# Reading a Nanobody Interface, Change by Change

The target is a Sel1 repeat family protein from Providencia.

Target sequence: MIALSYPLNSIYKKYANKPSDPMAQFYLAEMYFEGKGVSKNYSRAIEWYIKSANQGYADAQLELGYLYYYGDVIKQDKDKASELFKKACLNGIEDYDELCAEWR

Starting nanobody, numbered straight along the chain: QVQLVESGGGSVQAGGSLRLSCAASGNINSIRVYGWFRQGPGKEREGVASISNLFGSTYYTDSVKGRFTISQDNAKNTIYLQMNSLKPEDTAMYFCAGSLTASGLRPVEPLFSYWGRGTQVTVSS

Computed backbone of the complex, before any changes:
Amino acid sequence: MIALSYPLNSIYKKYANKPSDPMAQFYLAEMYFEGKGVSKNYSRAIEWYIKSANQGYADAQLELGYLYYYGDVIKQDKDKASELFKKACLNGIEDYDELCAEWR
Amino acid sequence: QVQLVESGGGSVQAGGSLRLSCAASGNINSIRVYGWFRQGPGKEREGVASISNLFGSTYYTDSVKGRFTISQDNAKNTIYLQMNSLKPEDTAMYFCAGSLTASGLRPVEPLFSYWGRGTQVTVSS
Repeated sequence: MIALSYPLNSIYKKYANKPSDPMAQFYLAEMYFEGKGVSKNYSRAIEWYIKSANQGYADAQLELGYLYYYGDVIKQDKDKASELFKKACLNGIEDYDELCAEWR
Repeated sequence: QVQLVESGGGSVQAGGSLRLSCAASGNINSIRVYGWFRQGPGKEREGVASISNLFGSTYYTDSVKGRFTISQDNAKNTIYLQMNSLKPEDTAMYFCAGSLTASGLRPVEPLFSYWGRGTQVTVSS
């Protein structure tokens, strides 16, 4: 456990067996994607991003959109990426005004 | 792995300008956000400006809005910080950083995974 990820470790422990909260799912995905407090695991990260994005969590929709756009750890699908970017904007992603201008 | 190398720091009189550069190499498609952070004497490191790798969306802390501009040259894989109207309080070590999460557009240190070694900026009155 690293000091900067202490709250993320607490969220992992709290939600690892009860993953219904979309924000917790997003943090779990980030932990697996970066290997923070757990071994890096892209397959698990993607599973948690999908669960969170399916619940409308804008940060997860944006991140999953990035993954489909570049295709590094999931098969590239730029149409899916664009749909997810739009969903993130409609679900209130903050600070991405330039991305979201056409839908706001 | 991503490597970030800053350049362009130096000494300048108040009111002057400097342009910092950050050359990025390695697996740079993993980077969602590039940020500039700074650490002044006796202060914690703080986010100054950031830019989205894909969308060009930017963020600036209030103290630099209108004076600093972050930009990106994808052909050179280089991120710039144009610093105009410099003030003595801008004196700091400036760090280029990369975040693997799009949430890093609001730049807070724990969201950034890759860091340069920093370049010193000194603004004299």

Every structure and binding outcome below is computed, not measured, and any of them may be mistaken.

## L to I at position 54

Is the variant with L to I at position 54 predicted to bind the target more strongly?

No, it is predicted to bind more weakly. L54 sits in CDR2, where it rests against the target's Y66, Y69 and F85, an oily, aromatic patch. Isoleucine is just as greasy and the same size, but it branches closer to the backbone, and that shape may suit the patch less well. The model does not place I54 reliably, so its new contacts are unknown. L54 stays.

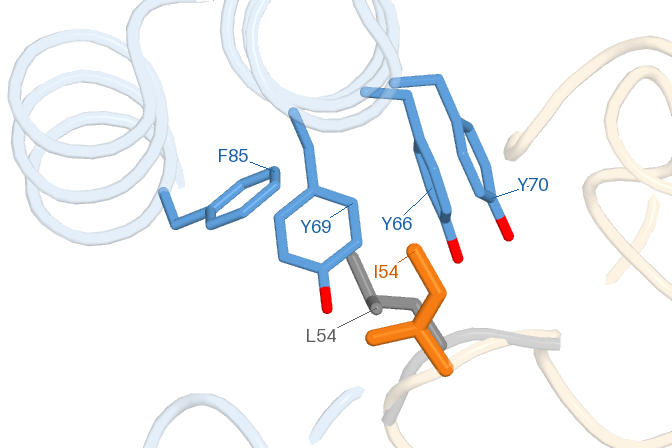
L to I at position 54 of the binder, with the old side chain in gray, the new one in orange and the target's Y66, Y69, Y70 and F85 in blue. In every panel, a dashed line is a polar contact in that particular model; the discussion ignores those that don't recur across predictions.

## L to K at position 105

Which direction does predicted binding move with L to K at position 105?

Downward. L105, in CDR3, lies against the target's D95 and Y96. Lysine brings a positive charge that could in principle attract D95, yet the prediction still worsens. One likely reason is that a charged side chain gives up leucine's oily contact with Y96. The modelled position of K105 is too uncertain to show what replaces it. The working design keeps L105.

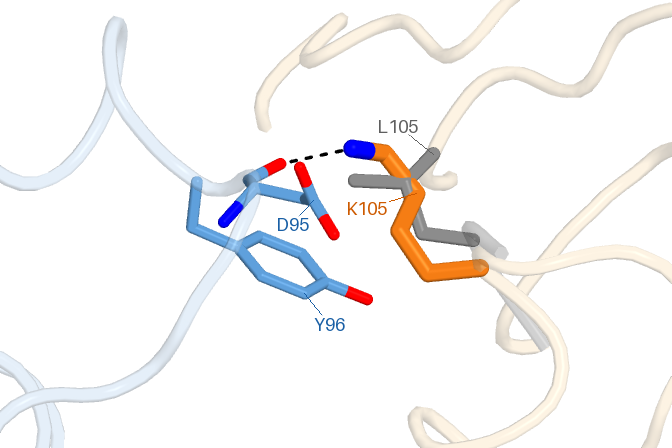
L to K at position 105 of the binder, beside the target's D95 and Y96.

## L to S at position 105

A colleague thinks that L to S at the same position makes the binder hold the target more poorly than the working design. Is that so?

Yes, the colleague's view matches the prediction: binding is expected to weaken. Serine is small and polar, so it probably cannot fill the space L105 occupies against the target's D95 and Y96. Again the variant's own contacts cannot be read with confidence. Leucine remains at 105.

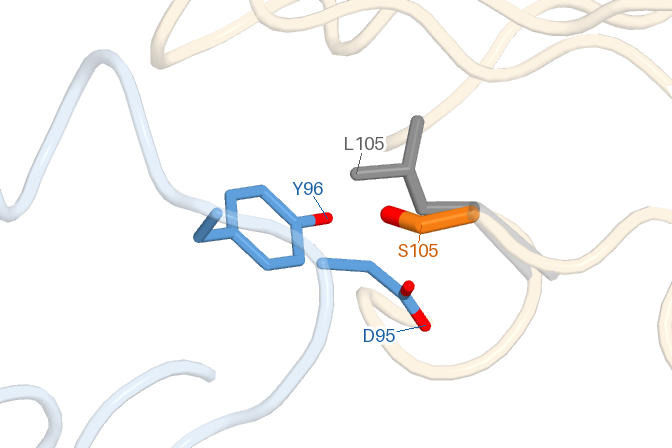
L to S at position 105 of the binder, laid onto the earlier design's pose, with the target's D95 and Y96.

## S to G at position 52, L to W at position 54, G to Y at position 56

Is a variant carrying these three CDR2 mutations likely to gain or lose affinity for the target?

It is predicted to lose affinity. In the working design, S52 hydrogen-bonds to the target's Y66, L54 covers Y66, Y69 and F85, and G56 only skims E98. Glycine has no side chain to make the first of those bonds, while tryptophan and tyrosine add much bulk, so crowding is a plausible cause. The three came together and their new positions are unclear, so none can be blamed alone. All three are dropped.

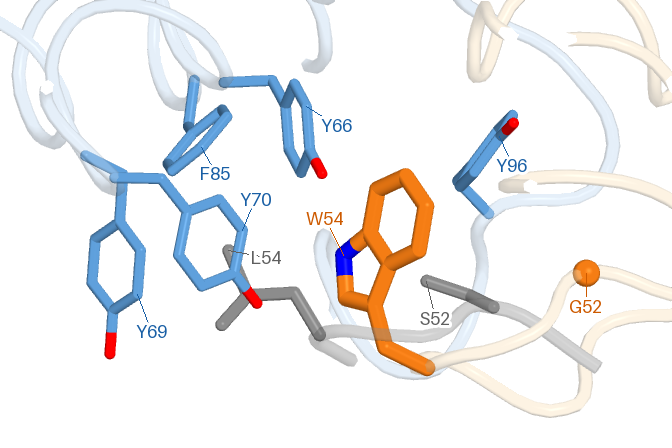
L to W at position 54 and S to G at position 52 of the binder, with the target's Y66, Y69, Y70, F85 and Y96.

## P to D at position 110

Does P to D at position 110 bring about stronger predicted binding than that of the working design?

Yes, stronger binding is the prediction. P110 is in CDR3, and its backbone hydrogen-bonds to the target's K36. In this variant D110 shows no lasting contact with the target, while the binder's R106 now also lies against D95. A negative charge in the neighborhood of K36 may help, but the contacts do not settle the matter. D110 joins the working design.

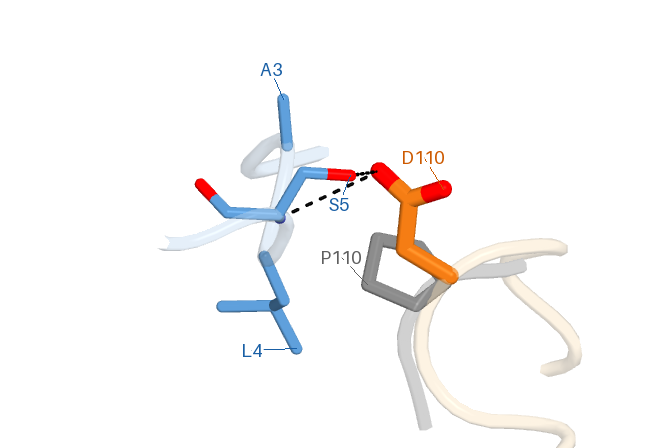
P to D at position 110 of the binder, with the target's A3, L4 and S5.

## R to S at position 32, V to L at position 33, L to M at position 111

Is the variant with these three mutations predicted to bind the target more strongly?

No, it is predicted to bind far more weakly. R32, in CDR1, lies along the target's E63 and Y66 and forms a salt bridge with E63. Its neighbor V33 comes only lightly near Y96, and L111, in CDR3, has no lasting contact. Serine cannot carry arginine's positive charge, so losing the pairing with E63 is a reasonable suspect. It remains a suspect only, because the mutations were not separated and the new pose is uncertain. None is kept.

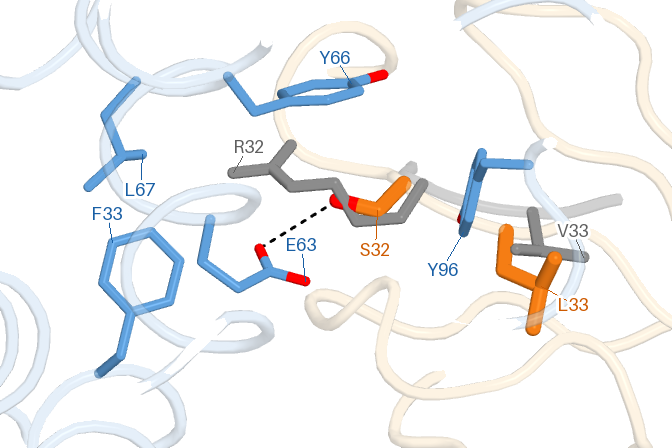
R to S at position 32 and V to L at position 33 of the binder, with the target's F33, E63, Y66, L67 and Y96.

## S to A at position 52

Which direction does predicted binding move with S to A at position 52?

Upward. In the current working design, S52 lies against the target's Y96, and A52 does the same. What changes is the loss of a hydroxyl group. Against an aromatic ring, a small nonpolar side chain may simply be more comfortable than a polar one. A52 is carried forward.

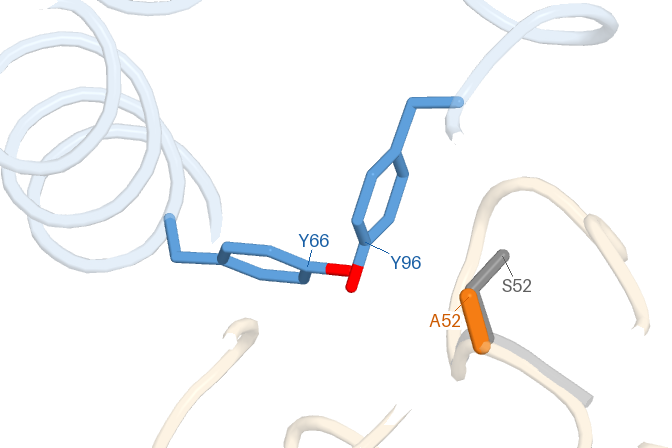
S to A at position 52 of the binder, with the target's Y66 and Y96.

## G to A at position 56

Would a colleague be right to say that G to A at position 56 leaves the binder with a poorer hold on the target than the working design?

No, predicted binding is comparable. G56 is in CDR2, at the edge of the interface, with only a glancing approach to the target's E98. Alanine adds one methyl group and keeps that same light approach, so there is little to gain or lose. G56 stays for now.

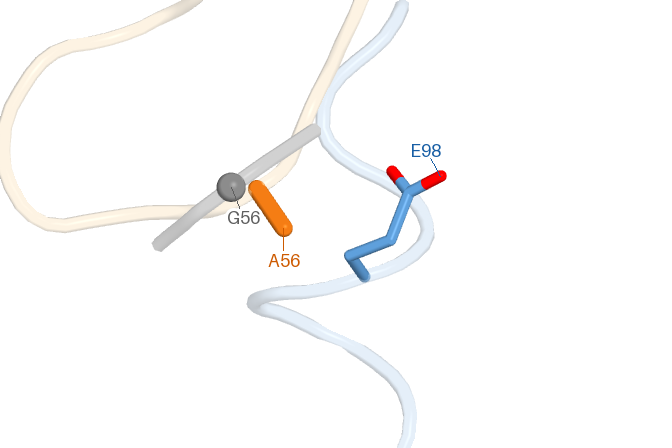
G to A at position 56 of the binder, with the target's E98.

## L to V at position 54

Is the variant with L to V at position 54 likely to gain or lose affinity for the target?

It is predicted to lose a great deal. L54 covers the target's Y66, Y69 and F85. V54 still meets Y66 and Y69, but it gives up F85 and touches Y70 instead. Valine is shorter than leucine and, like isoleucine, branches next to the backbone, so it probably fills this aromatic patch less well. L54 holds its place.

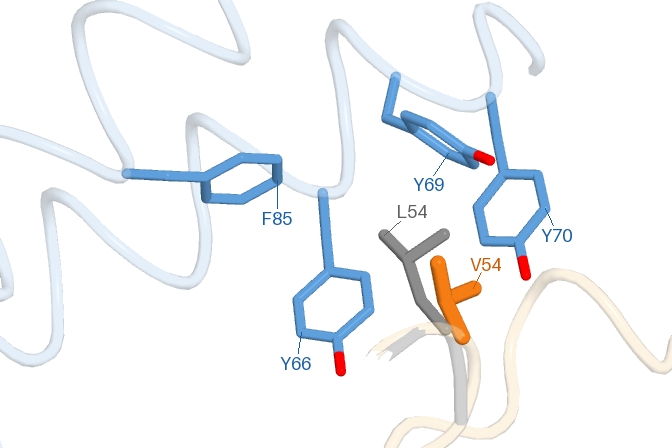
L to V at position 54 of the binder, with the target's Y66, Y69, Y70 and F85.

## L to V at position 100

Does L to V at position 100 bring about stronger predicted binding than that of the working design?

No; predicted binding matches it. L100, in CDR3, lies against the target's E34, and V100 keeps that contact. The partner is a single charged residue, not a greasy pocket, which may be why trimming the side chain matters so little. L100 is retained.

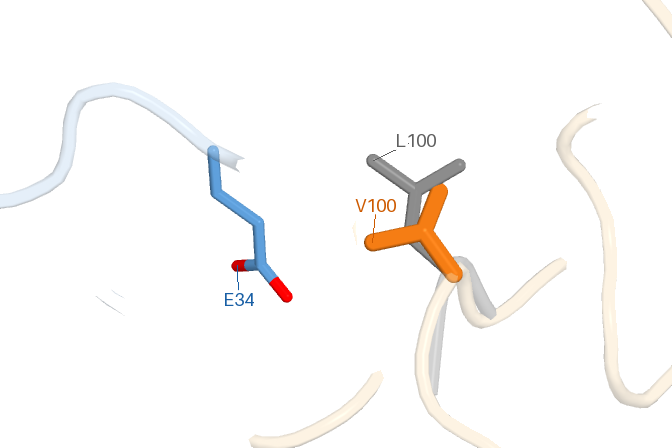
L to V at position 100 of the binder, with the target's E34.

## N to P at position 53, G to A at position 56, L to S at position 111

Is the variant combining these mutations predicted to bind the target more strongly?

Yes, it is predicted to bind more strongly. This happens even though N53 gives up a hydrogen bond to the target's Y70 and a backbone one to Y66, and P53 makes no lasting contact. A56 still only skims E98, and position 111 touches nothing steadily before or after. Elsewhere, A102 gains a backbone hydrogen bond to E63 and contact with Y66, while R32 no longer lies against E63. Proline stiffens a loop, which may help, but L to S at 111 came with it. G to A at 56 looked neutral alone. All three are kept.

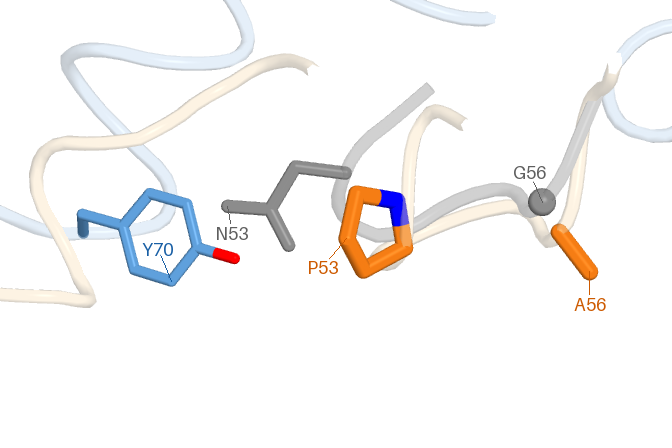
N to P at position 53 and G to A at position 56 of the binder, with the target's Y70.

## Y to K at position 59, T to L at position 101, P to L at position 107

Which direction does predicted binding move with these three mutations?

Upward. Y59, in CDR2, barely reaches the target's D95, whereas K59 lies against it and forms a salt bridge. In CDR3, T101 has only light contact with E30, E34 and E63, and L101 settles firmly against all three. Position 107 has no lasting contact either way. R106 shifts from D95 to a salt bridge with D59, while R32 loses its salt bridge with E63. Opposite charges at 59 and 95 offer a sensible reason, though the mutations' shares cannot be separated. All three enter the working design.

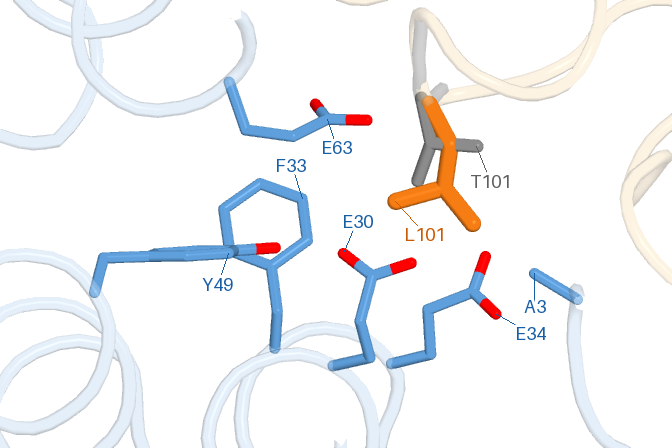
T to L at position 101 of the binder, with the target's A3, E30, F33, E34, Y49 and E63.

## V to Y at position 33, F to V at position 55, L to F at position 101

A colleague believes that this trio leaves the binder holding the target more poorly than the working design. Is that right?

Yes, the prediction agrees, and the expected drop is large. Y33 gains contact with the target's L62, E63 and Y66, including a hydrogen bond to E63, and F101 adds F33 to its partners. But V55 keeps only F85 from the old set of Y66, F85, Y96 and L99, adding L62. The binder also shifts, and K59 loses its salt bridge with D95. Valine's smaller, non-aromatic side chain may be part of the problem, though the trio hides each share. None is kept.

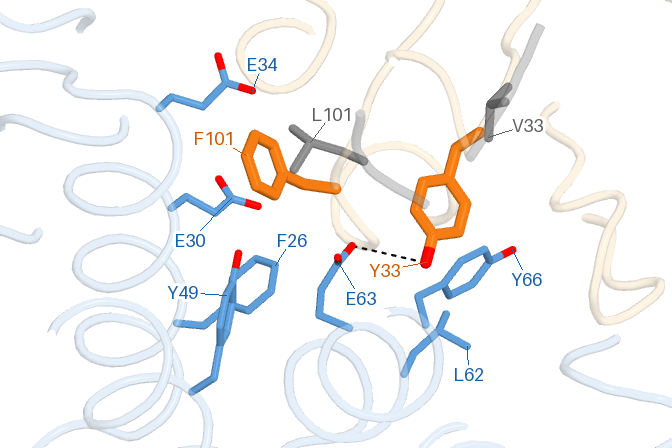
L to F at position 101 and V to Y at position 33 of the binder, with the target's F26, E30, E34, Y49, L62, E63 and Y66.

## N to M at position 29, S to Y at position 57, L to V at position 101

Is this variant likely to gain or lose affinity for the target?

It is predicted to lose much of it. M29, in CDR1, stays a marginal neighbor of the target's Y70 and D72. Y57, in CDR2, adds contact with E98 and L99, and its side chain hydrogen-bonds to the backbone of L99. V101 trades E30 for F33. Meanwhile A52 loses Y96, and F55 loses both Y66 and Y96. The larger side chain at 57 may crowd its neighbors, but nothing here isolates it. The working design is unchanged.

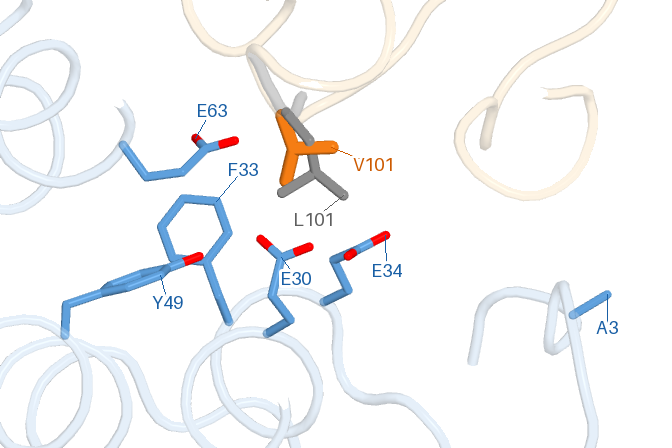
L to V at position 101 of the binder, with the target's A3, E30, F33, E34, Y49 and E63.

## L to Y at position 105

Does L to Y at position 105 bring about stronger predicted binding than that of the working design?

No, binding is predicted to weaken. Y105 still lies against the target's D95 and Y96, just as L105 does, so the list of contacts does not explain the drop. Tyrosine is bulkier and carries a polar hydroxyl, and either feature could fit less well here. L105 stays.

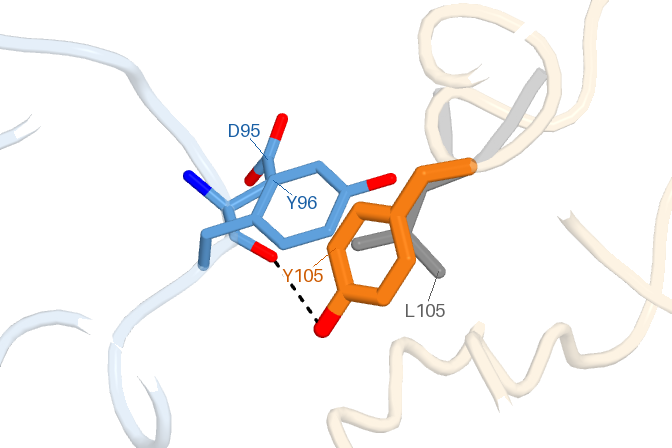
L to Y at position 105 of the binder, with the target's D95 and Y96.

## K to R at position 59

Is the variant with K to R at position 59 predicted to bind the target more strongly?

No, it appears comparable in the prediction. R59 lies against the target's D95 and forms a salt bridge with it, exactly as K59 does. Both side chains are long and positively charged, which probably accounts for the even result. K59 is retained.

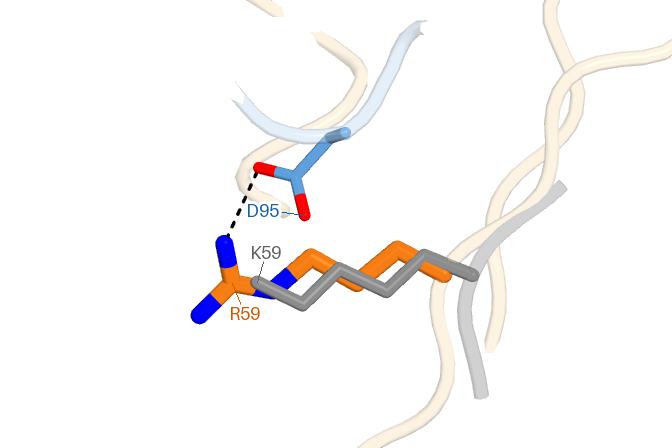
K to R at position 59 of the binder, with the target's D95.

## S to D at position 113

Which direction does predicted binding move with S to D at position 113?

Nowhere; it stays flat. S113, in CDR3, hydrogen-bonds to the target's E34. D113 instead puts a negative charge close to that negative residue, which would ordinarily be unfavorable. The contacts do not explain why the prediction holds steady. S113 remains.

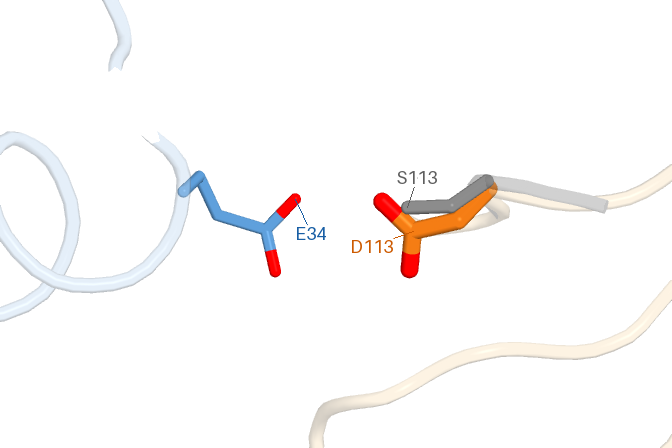
S to D at position 113 of the binder, with the target's E34.

## S to W at position 57

Is a colleague right to think that S to W at position 57 makes the binder hold the target more poorly than the working design?

Yes, and by a wide margin in the prediction. S57 lies against the target's Y96 and hydrogen-bonds to E98. W57 reaches L62, Y66, F85, L99 and W103 of the target instead, but the whole binder shifts. A52 loses Y96, and F55 loses Y66 and Y96. Tryptophan's bulk probably displaces neighbors that were already well placed. S57 is kept.

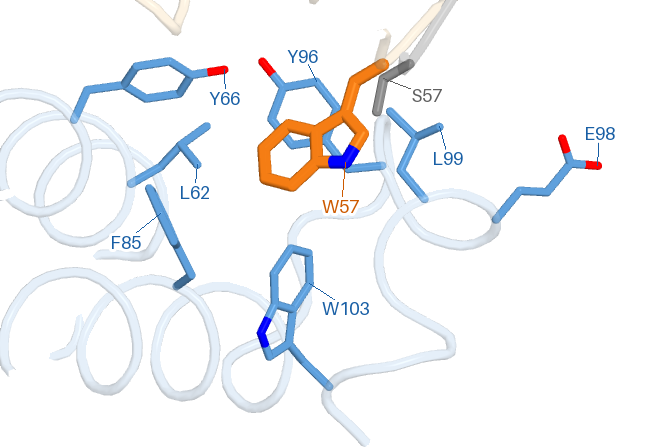
S to W at position 57 of the binder, with the target's L62, Y66, F85, Y96, E98, L99 and W103.

## The best design

The best design overall is the one that took on Y to K at 59, T to L at 101 and P to L at 107, on top of the earlier gains at 110, 52, 53, 56 and 111. It is predicted to bind far more strongly than the starting nanobody.

Best design sequence: QVQLVESGGGSVQAGGSLRLSCAASGNINSIRVYGWFRQGPGKEREGVASIAPLFASTKYTDSVKGRFTISQDNAKNTIYLQMNSLKPEDTAMYFCAGSLLASGLRLVEDSFSYWGRGTQVTVSS

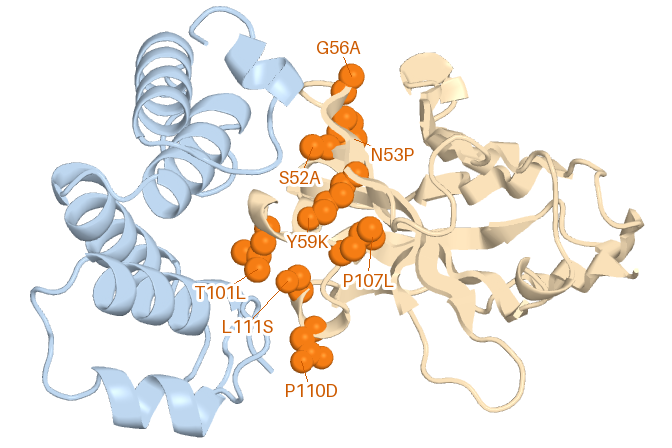
The whole final complex, with the target in pale blue, the binder in pale orange, and the side chains that differ from the start as orange spheres.

## What this target wants from a binder

The predictions favor an oily CDR2 tip against the target's aromatic patch. Leucine at 54 is the clearest case: isoleucine and valine both look worse, and tryptophan failed in company. Phenylalanine at 55 spans Y66, F85, Y96 and L99, though its one replacement, valine, was tested only within a group.

Beside that tip, small side chains look best. Alanine suits 52, next to Y96, and serine suits 57. Tryptophan at 57 is costly, and tyrosine there belonged to a losing group. New contacts do not repay a disturbed fit.

In CDR3, leucine at 105 is favored over lysine, serine and tyrosine. Leucine at 101 arrived in a winning group, and phenylalanine and valine there appeared only in losing ones, so its value is likely but unproven.

The target's acidic residues invite positive charge. Lysine or arginine at 59 serves equally well against D95. Arginine at 106 pairs with D59, and arginine at 32, which pairs with D72 in the best design, is probably worth keeping. Aspartate at 110 is favored, and its backbone hydrogen-bonds to K36 in the best design.

Positions 56, 100 and 113 tolerate the single changes tried, so they offer room for other needs. The benefits of proline at 53, serine at 111 and leucine at 107 remain unseparated. Above all, avoid trimming or reshaping the oily contacts at 54, and avoid bulk at 57.